A proline set between two cysteines, on a short loop joining two strands, is the landmark of this site on diphthamide biosynthesis protein 3 from Cellia. The binder is a nanobody that meets the site with its three CDR loops and part of its framework. Every structure and every shift in binding described here is a computational prediction, not an observation.

Target sequence: MSVYHDEVEIEDFEYDEEEEMYYYPCPCGDRFQISREELIAGEEVATCPSCSLIVKVIYDPEAFAAEQDETEAVAGKATDQLEKN

Starting nanobody: QWQLVESGGGLVQAGGSLRLSCTASGFTISNYHTGWYRQTAGNEREWVAFIYSDGSTHYADSVKGRFTISRDNAKNTVYLQMNSLKPEDTAVYYCATLGSGSTAEDGYWGQGTPVTVSS

The two are predicted to dock like this:
Amino acid sequence: MSVYHDEVEIEDFEYDEEEEMYYYPCPCGDRFQISREELIAGEEVATCPSCSLIVKVIYDPEAFAAEQDETEAVAGKATDQLEKN
Amino acid sequence: QWQLVESGGGLVQAGGSLRLSCTASGFTISNYHTGWYRQTAGNEREWVAFIYSDGSTHYADSVKGRFTISRDNAKNTVYLQMNSLKPEDTAVYYCATLGSGSTAEDGYWGQGTPVTVSS
């Protein structure tokens, strides 16, 4: 089992909307990364493409996935609300 | 003008100590993540110590217990206190600052300060 370099709250990652990827700085000079899809699937290991360090991502997978659905539902709900009234 | 300037390098005998400084001007160093890196001729640069903007610190295994990274926000400076130096620590030491979503390639680097540890 690998030893985590750090345990980092998902809120401290930077999100790239184009890549749908969360990034956090790695001491090696690259970045730890974990995708939005991986987080929705419950993955909690962010990896660096340039070195063997890993970070544990602190988040609640069920709450994270629900917030993604809620964001989509709110957008659809706003459209439905215009139609409802 | 944005600058990072390393200082404090030199020649020291094994078992000795040095303190390296990385002073920023033109920007606030505590808004960034800062690392110390070292490089010997013909080898890739390796990270040594790292301090995130929130103040958390991390060290490469080869220096844990001997080196300490710290930051003085009033002086806009990051330090590397190097104790119990070994000949294997001989290298050019660089500091670099990184934004939260950046890599070192996009970061800002100092010029390097050479350290020689004689046996």

Residues are numbered sequentially along each chain, not by an antibody scheme. The landmark proline is target P27. Binder W47 and F50 rest against it, and binder Y37 hydrogen-bonds to its backbone. In CDR1, H33 touches target P25. In CDR2, Y52 lies against target Y24 and P25 and hydrogen-bonds to H5 and the P25 backbone, while binder H58 meets target H5 and D6. In CDR3, G101, T103 and A104 run along target G29, D30 and R31.

Each step modifies the parent sequence, meaning the best design so far.

The T57I and S100D variant is predicted to bind more tightly than the starting design, and it becomes the parent sequence. Position 57, in CDR2, has no lasting contact before or after. In CDR3, S100 only grazes the target, whereas D100 sits against target E14. That brings two negative charges together, which is normally unfavorable, so the contacts do not readily explain the gain. Neither change can be credited alone.

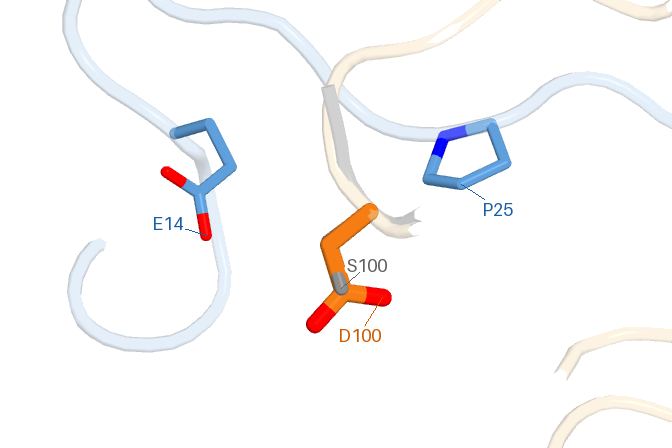
S100D near target E14 and P25, with the old side chain gray, the new one orange and the target's residues blue. These views use one predicted model apiece and draw its polar contacts as dashes; only those that persist from model to model count as bonds in the text.

Once A104S is made in CDR3, the binder is expected to grip about as tightly as the parent sequence, so alanine stays. Serine keeps the packing and the backbone-to-backbone hydrogen bond with target G29, and adds a side-chain bond to that same backbone. The extra bond may only repay the cost of taking a hydroxyl out of water.

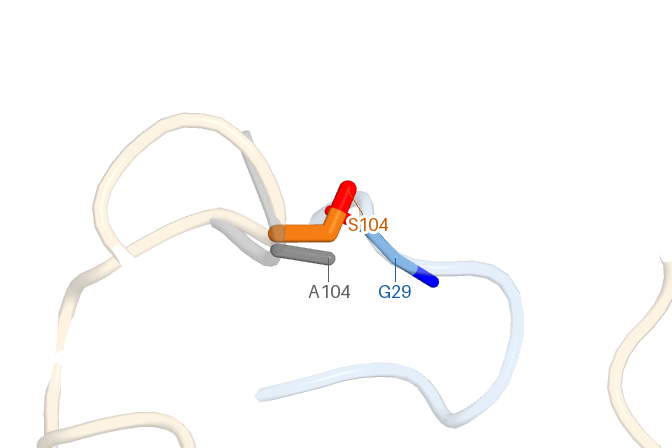
A104S beside target G29.

After Y52L and L98I, predicted binding is far looser, and both are dropped. The variant cannot be placed reliably on the target, so we can reason only from the old contacts. L98, in CDR3, just brushes target G29, while Y52 supplies both packing and hydrogen bonds. Leucine has neither ring nor hydroxyl, making Y52L the likelier cause, though this step does not isolate it.

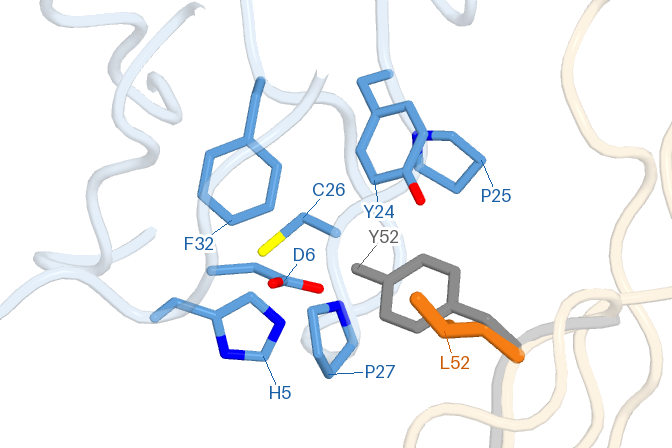
Y52L laid onto the earlier design's pose, near target H5, Y24 and P25.

The predicted effect of F50Y with Y52F is strongly detrimental, and the pair is discarded. Together these changes move a hydroxyl from one CDR2 ring to the other, and no dependable complex emerges. F52 could not make tyrosine's side-chain bonds to target H5 and P25, while Y50 would bring a polar group toward target P27. Either could be responsible.

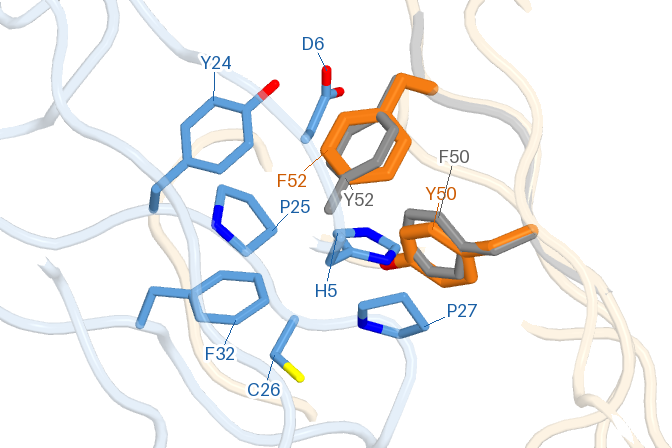
Y52F and F50Y laid onto the earlier design's pose, near target H5, P25 and P27.

The F50M variant is predicted to bind far less tightly than the parent sequence, so F50 stays. Here a single change is enough to leave the binding geometry uncertain. Aromatic faces pair well with proline rings, and flexible methionine, although hydrophobic, probably cannot offer target P27 the same flat surface.

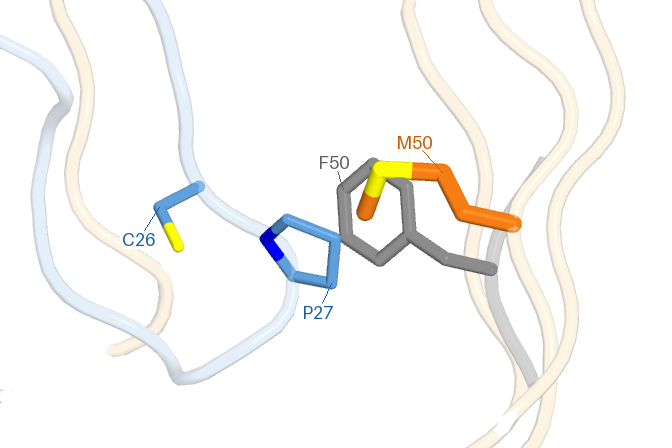
F50M beside target C26 and P27.

Once Y52M is made, the binder is expected to grip far more loosely, and the change is rejected. The variant has no trustworthy placement, but it does isolate position 52. Methionine presumably fails to replace a rigid ring that lies against target Y24 and P25 while holding a hydroxyl in position for hydrogen bonding.

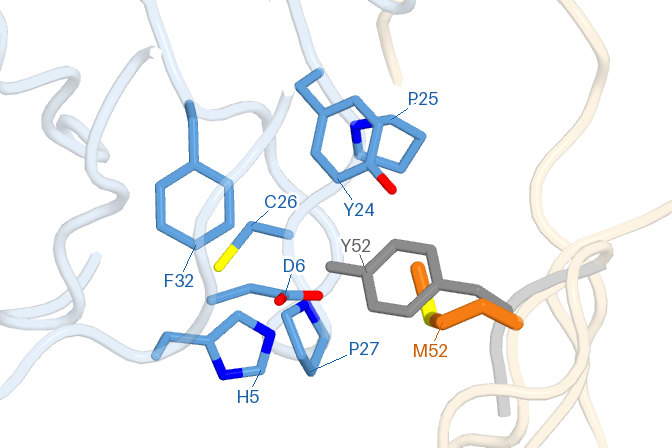
Y52M laid onto the earlier design's pose, near target H5, Y24 and P25.

After H33A and D100K, the binder is predicted to bind much as before, and the parent sequence stands. Lysine removes the like-charge pairing, hydrogen-bonds to the backbone of target E11 and D12, and lies along D12, F13 and E14. Meanwhile the small A33 loses histidine's contact with target P25. A gain in CDR3 may be cancelling a loss in CDR1.

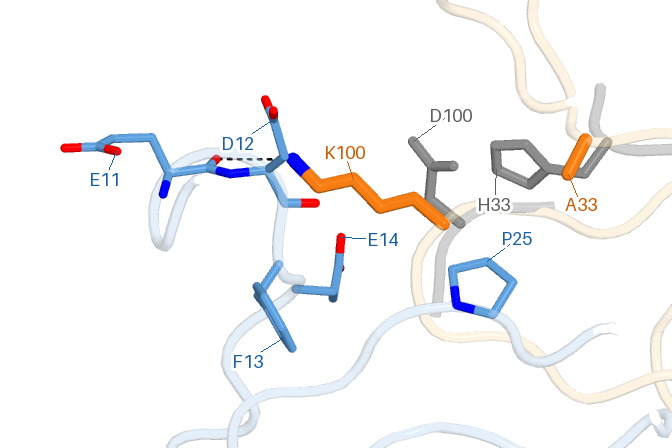
D100K and H33A with target E11, D12, F13, E14 and P25.

The computed effect of F50L with A104H is a large loss of binding, and neither is kept. The modelled arrangement is too uncertain to read. Leucine takes away the aromatic face at target P27, echoing F50M, and histidine may be too bulky where the binder's backbone pairs with target G29.

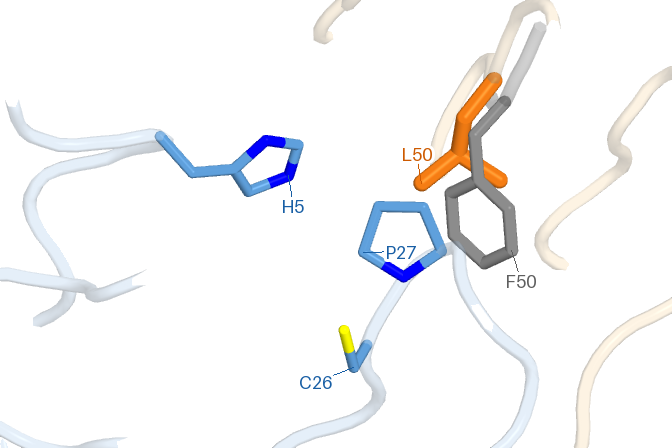
F50L with target H5, C26 and P27.

The D100R and T103S variant is predicted to bind about as tightly as the parent sequence and is not adopted. R100 still touches target E14 and gains hydrogen bonds to the backbone of E11 and F13. S103 lacks threonine's methyl group but keeps its contacts with target D30 and R31. The contacts alone do not show why the new bonds bring no net benefit.

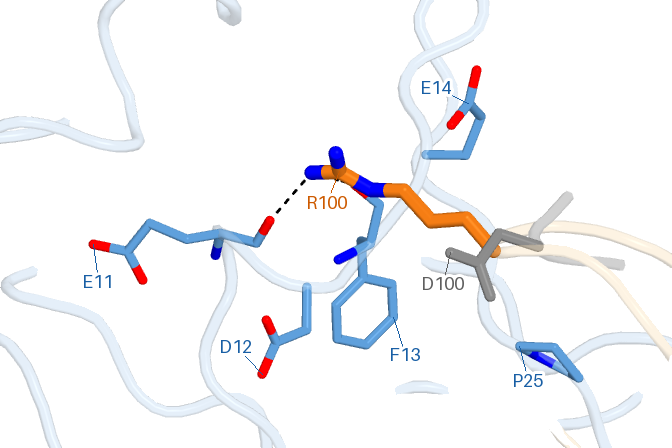
D100R with target E11, F13 and E14.

Once G101Y and A104Y are made, the binder is expected to grip more loosely, so both are set aside. The original small residues bond through their backbones, G101 to target R31 and A104 to target G29. Two large rings could obstruct that close approach, and losing glycine restricts how CDR3 can bend. With no reliable structure for the variant, both ideas remain inferences.

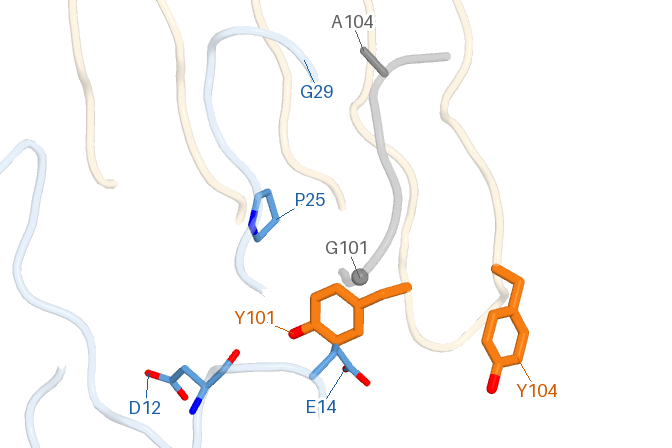
G101Y and A104Y laid onto the earlier design's pose, near target E14, P25 and G29.

After Y52M and D100H, predicted binding is far weaker, and the parent sequence is retained. Again the binder finds no well-defined position. Y52M was already very costly alone, and replacing the negative charge beside target E14 with histidine does not rescue it.

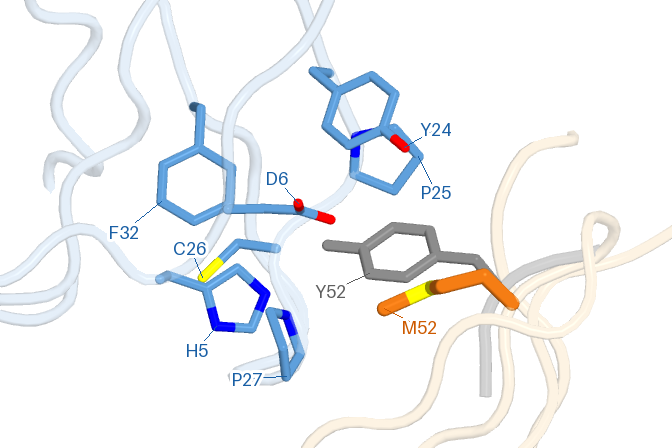
Y52M laid onto the earlier design's pose, with target H5, Y24, P25 and P27.

The predicted effect of F50N with L98V is severely detrimental, and neither goes forward. Asparagine puts a small polar amide where a nonpolar ring met target P27, and valine shortens a side chain that only skims target G29. The new contacts cannot be trusted, but the result matches the earlier replacements of F50.

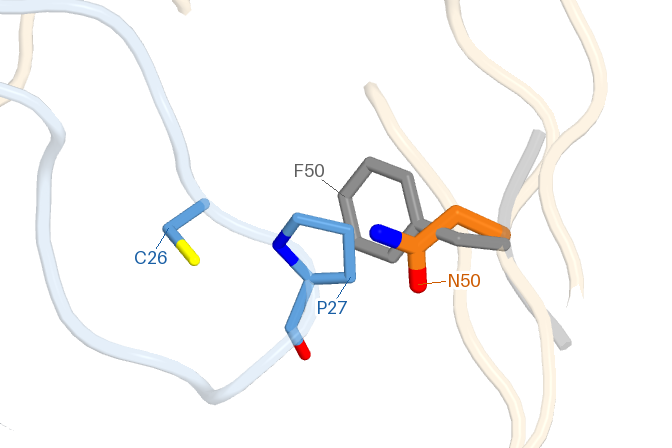
F50N laid onto the earlier design's pose, beside target C26 and P27.

The D100R variant is predicted to bind more tightly, and it becomes the parent sequence. Arginine turns the like-charge pairing with target E14 into a salt bridge and hydrogen-bonds to the backbone of E11 and F13. Its reach and positive charge seem well suited to this acidic stretch. Elsewhere, binder H33 gains packing with target Y24, while binder Y52 and T103 lose theirs with target P25 and D30, respectively. Since D100R was neutral alongside T103S, that serine probably masked its benefit.

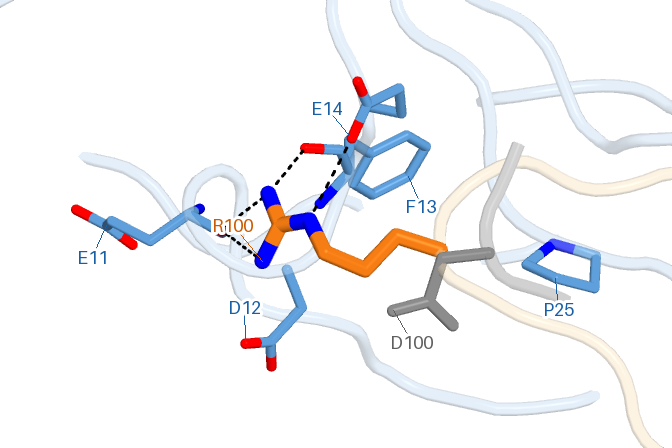
D100R among target E11, D12, F13 and E14.

Once R100S and S102E are made, the binder is expected to grip far more loosely, and both are rejected. S100 gives up arginine's salt bridge and backbone bonds and hardly reaches the target. E102, also in CDR3, makes only glancing contact, as serine did, but adds negative charge near an acidic protein. The packing shifts that accompanied D100R also reverse.

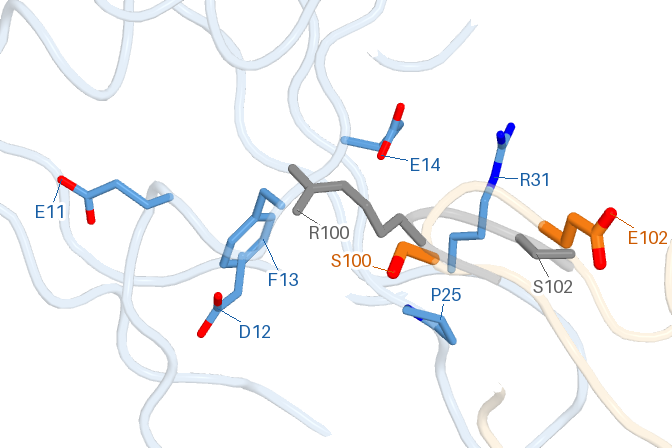
R100S and S102E with target E11, F13, E14, P25 and R31.

After S53R and R100S, the binder is predicted to bind more loosely, so the parent sequence holds. Position 53, in CDR2, makes no persistent contact here as either serine or arginine, and S100 merely brushes target E14. Net charge is unchanged, which suggests that where an arginine sits matters, beyond the charge it adds.

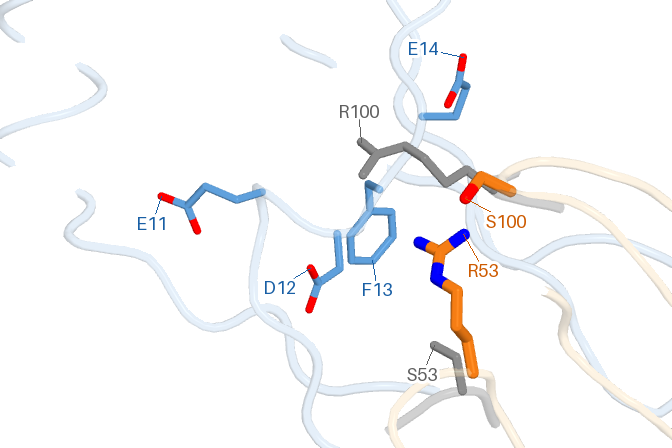
R100S and S53R with target E11, D12, F13 and E14.

The computed effect of R100L with G101Q is strongly unfavorable, and the pair is dropped. No convincing complex is found. Leucine cannot reproduce arginine's polar bonds to target E11, F13 and E14. G101 touches the target only lightly in the parent sequence, but glutamine could crowd or reshape the loop, so the blame cannot be divided.

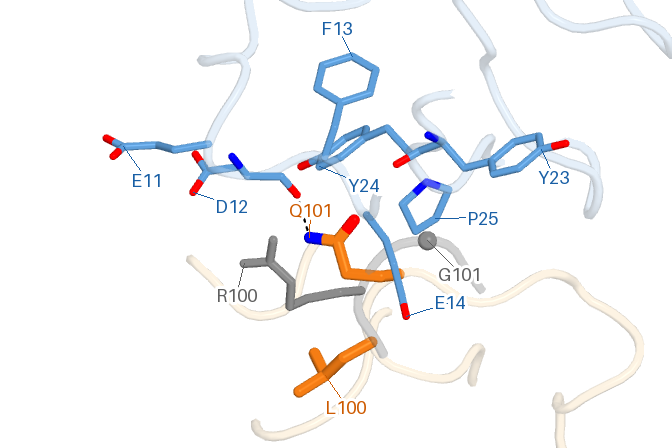
R100L and G101Q near target E11, F13, E14 and P25.

The S102E variant is predicted to bind less tightly than the parent sequence, so serine stays. Both residues only skim target P25, D30 and R31, and binder T103 even regains its packing with D30. Direct contacts therefore explain little, but repulsion from the acidic surface, which needs no touching, is a plausible cause. The loss is smaller than when R100S came with it.

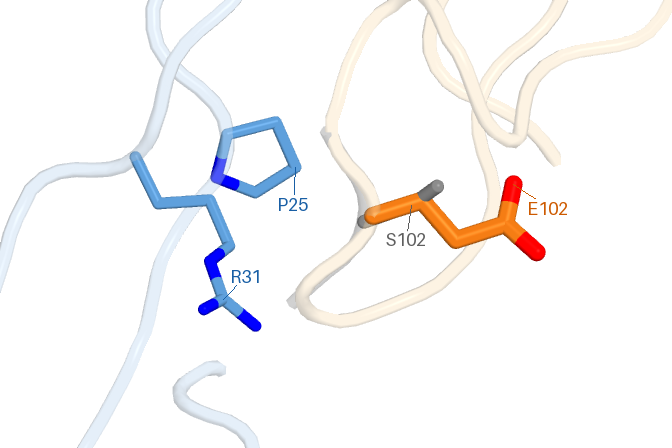
S102E near target P25 and R31.

Once L98V and T103S are made, the binder is expected to grip far more loosely, and neither is kept. In the parent sequence, L98 grazes target P25 and T103 rests on target R31. Each change removes just one carbon, yet the variant has no settled placement. The contacts do not account for so large a loss, though these side chains may help hold CDR3 in shape.

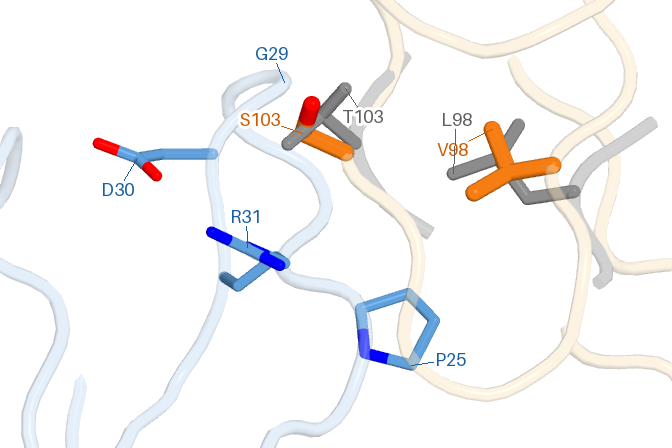
T103S and L98V with target P25, G29, D30 and R31.

After S53R and D54S, the binder is predicted to bind more tightly, and both enter the parent sequence. Where S53 had no stable contact, R53 forms a salt bridge with target D12, and the backbone of binder G101 gains a hydrogen bond to target E14. Position 54 has no regular partner before or after. R53 did not engage earlier, when the binder had D54 and S100, so removing the neighboring acid or keeping R100 may be what lets it reach D12. Neither change is tested alone.

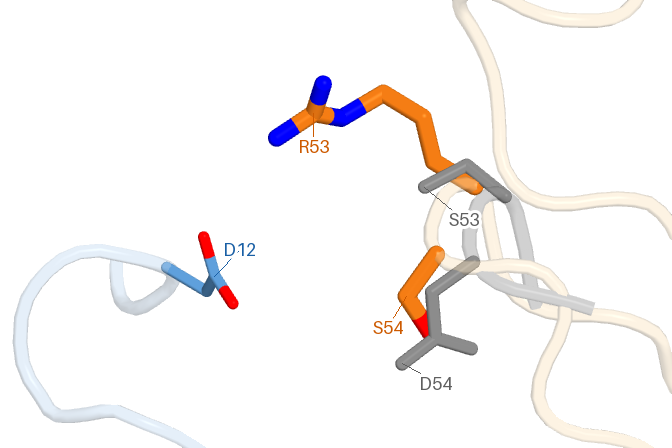
S53R and D54S with target D12.

That variant is the best overall. It carries S53R, D54S, T57I and S100R, the last reached by way of aspartate, and is predicted to bind far better than the start, with a confidently modelled interface.

Final nanobody: QWQLVESGGGLVQAGGSLRLSCTASGFTISNYHTGWYRQTAGNEREWVAFIYRSGSIHYADSVKGRFTISRDNAKNTVYLQMNSLKPEDTAVYYCATLGRGSTAEDGYWGQGTPVTVSS

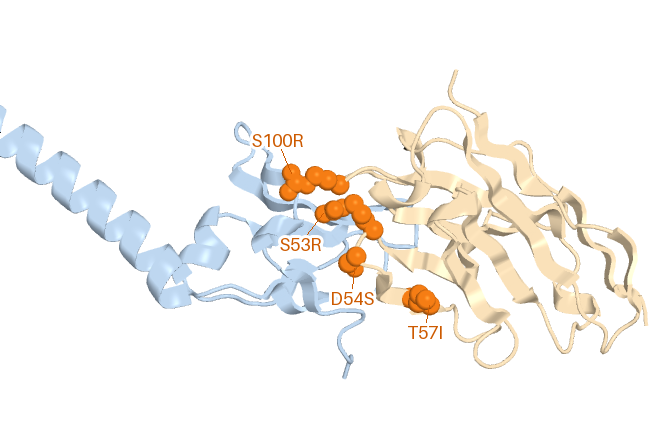
The whole final complex, with the target pale blue, the binder pale orange and the side chains that differ from the start as orange spheres.

For this target, the predictions favor an aromatic core around its prolines. That means phenylalanine at binder position 50 against target P27, and tyrosine at 52 to lie against target H5 and Y24 and bond to H5 and the P25 backbone. Every variant that alters either position fares far worse. Binder Y37 and W47 also hold target P27, and binder S56 and H58 bond to target D6, though none of these four is varied. Binder H33 covers target Y24 and P25.

Around that core, the predictions favor long, positive side chains that reach the target's acidic stretch from E11 to E14. Binder R53, accompanied by S54, pairs with target D12. Binder R100 bonds to the backbone of target E11 and F13, a more consistent feature than its salt bridge with E14, which appears in only some of the models. In the rest of CDR3, they favor keeping G101 and A104 small for backbone hydrogen bonding, and T103 against target R31.

They argue against replacing F50 or Y52, giving up R100, placing glutamate at 102, putting large rings at both 101 and 104, and trimming L98 and T103 together.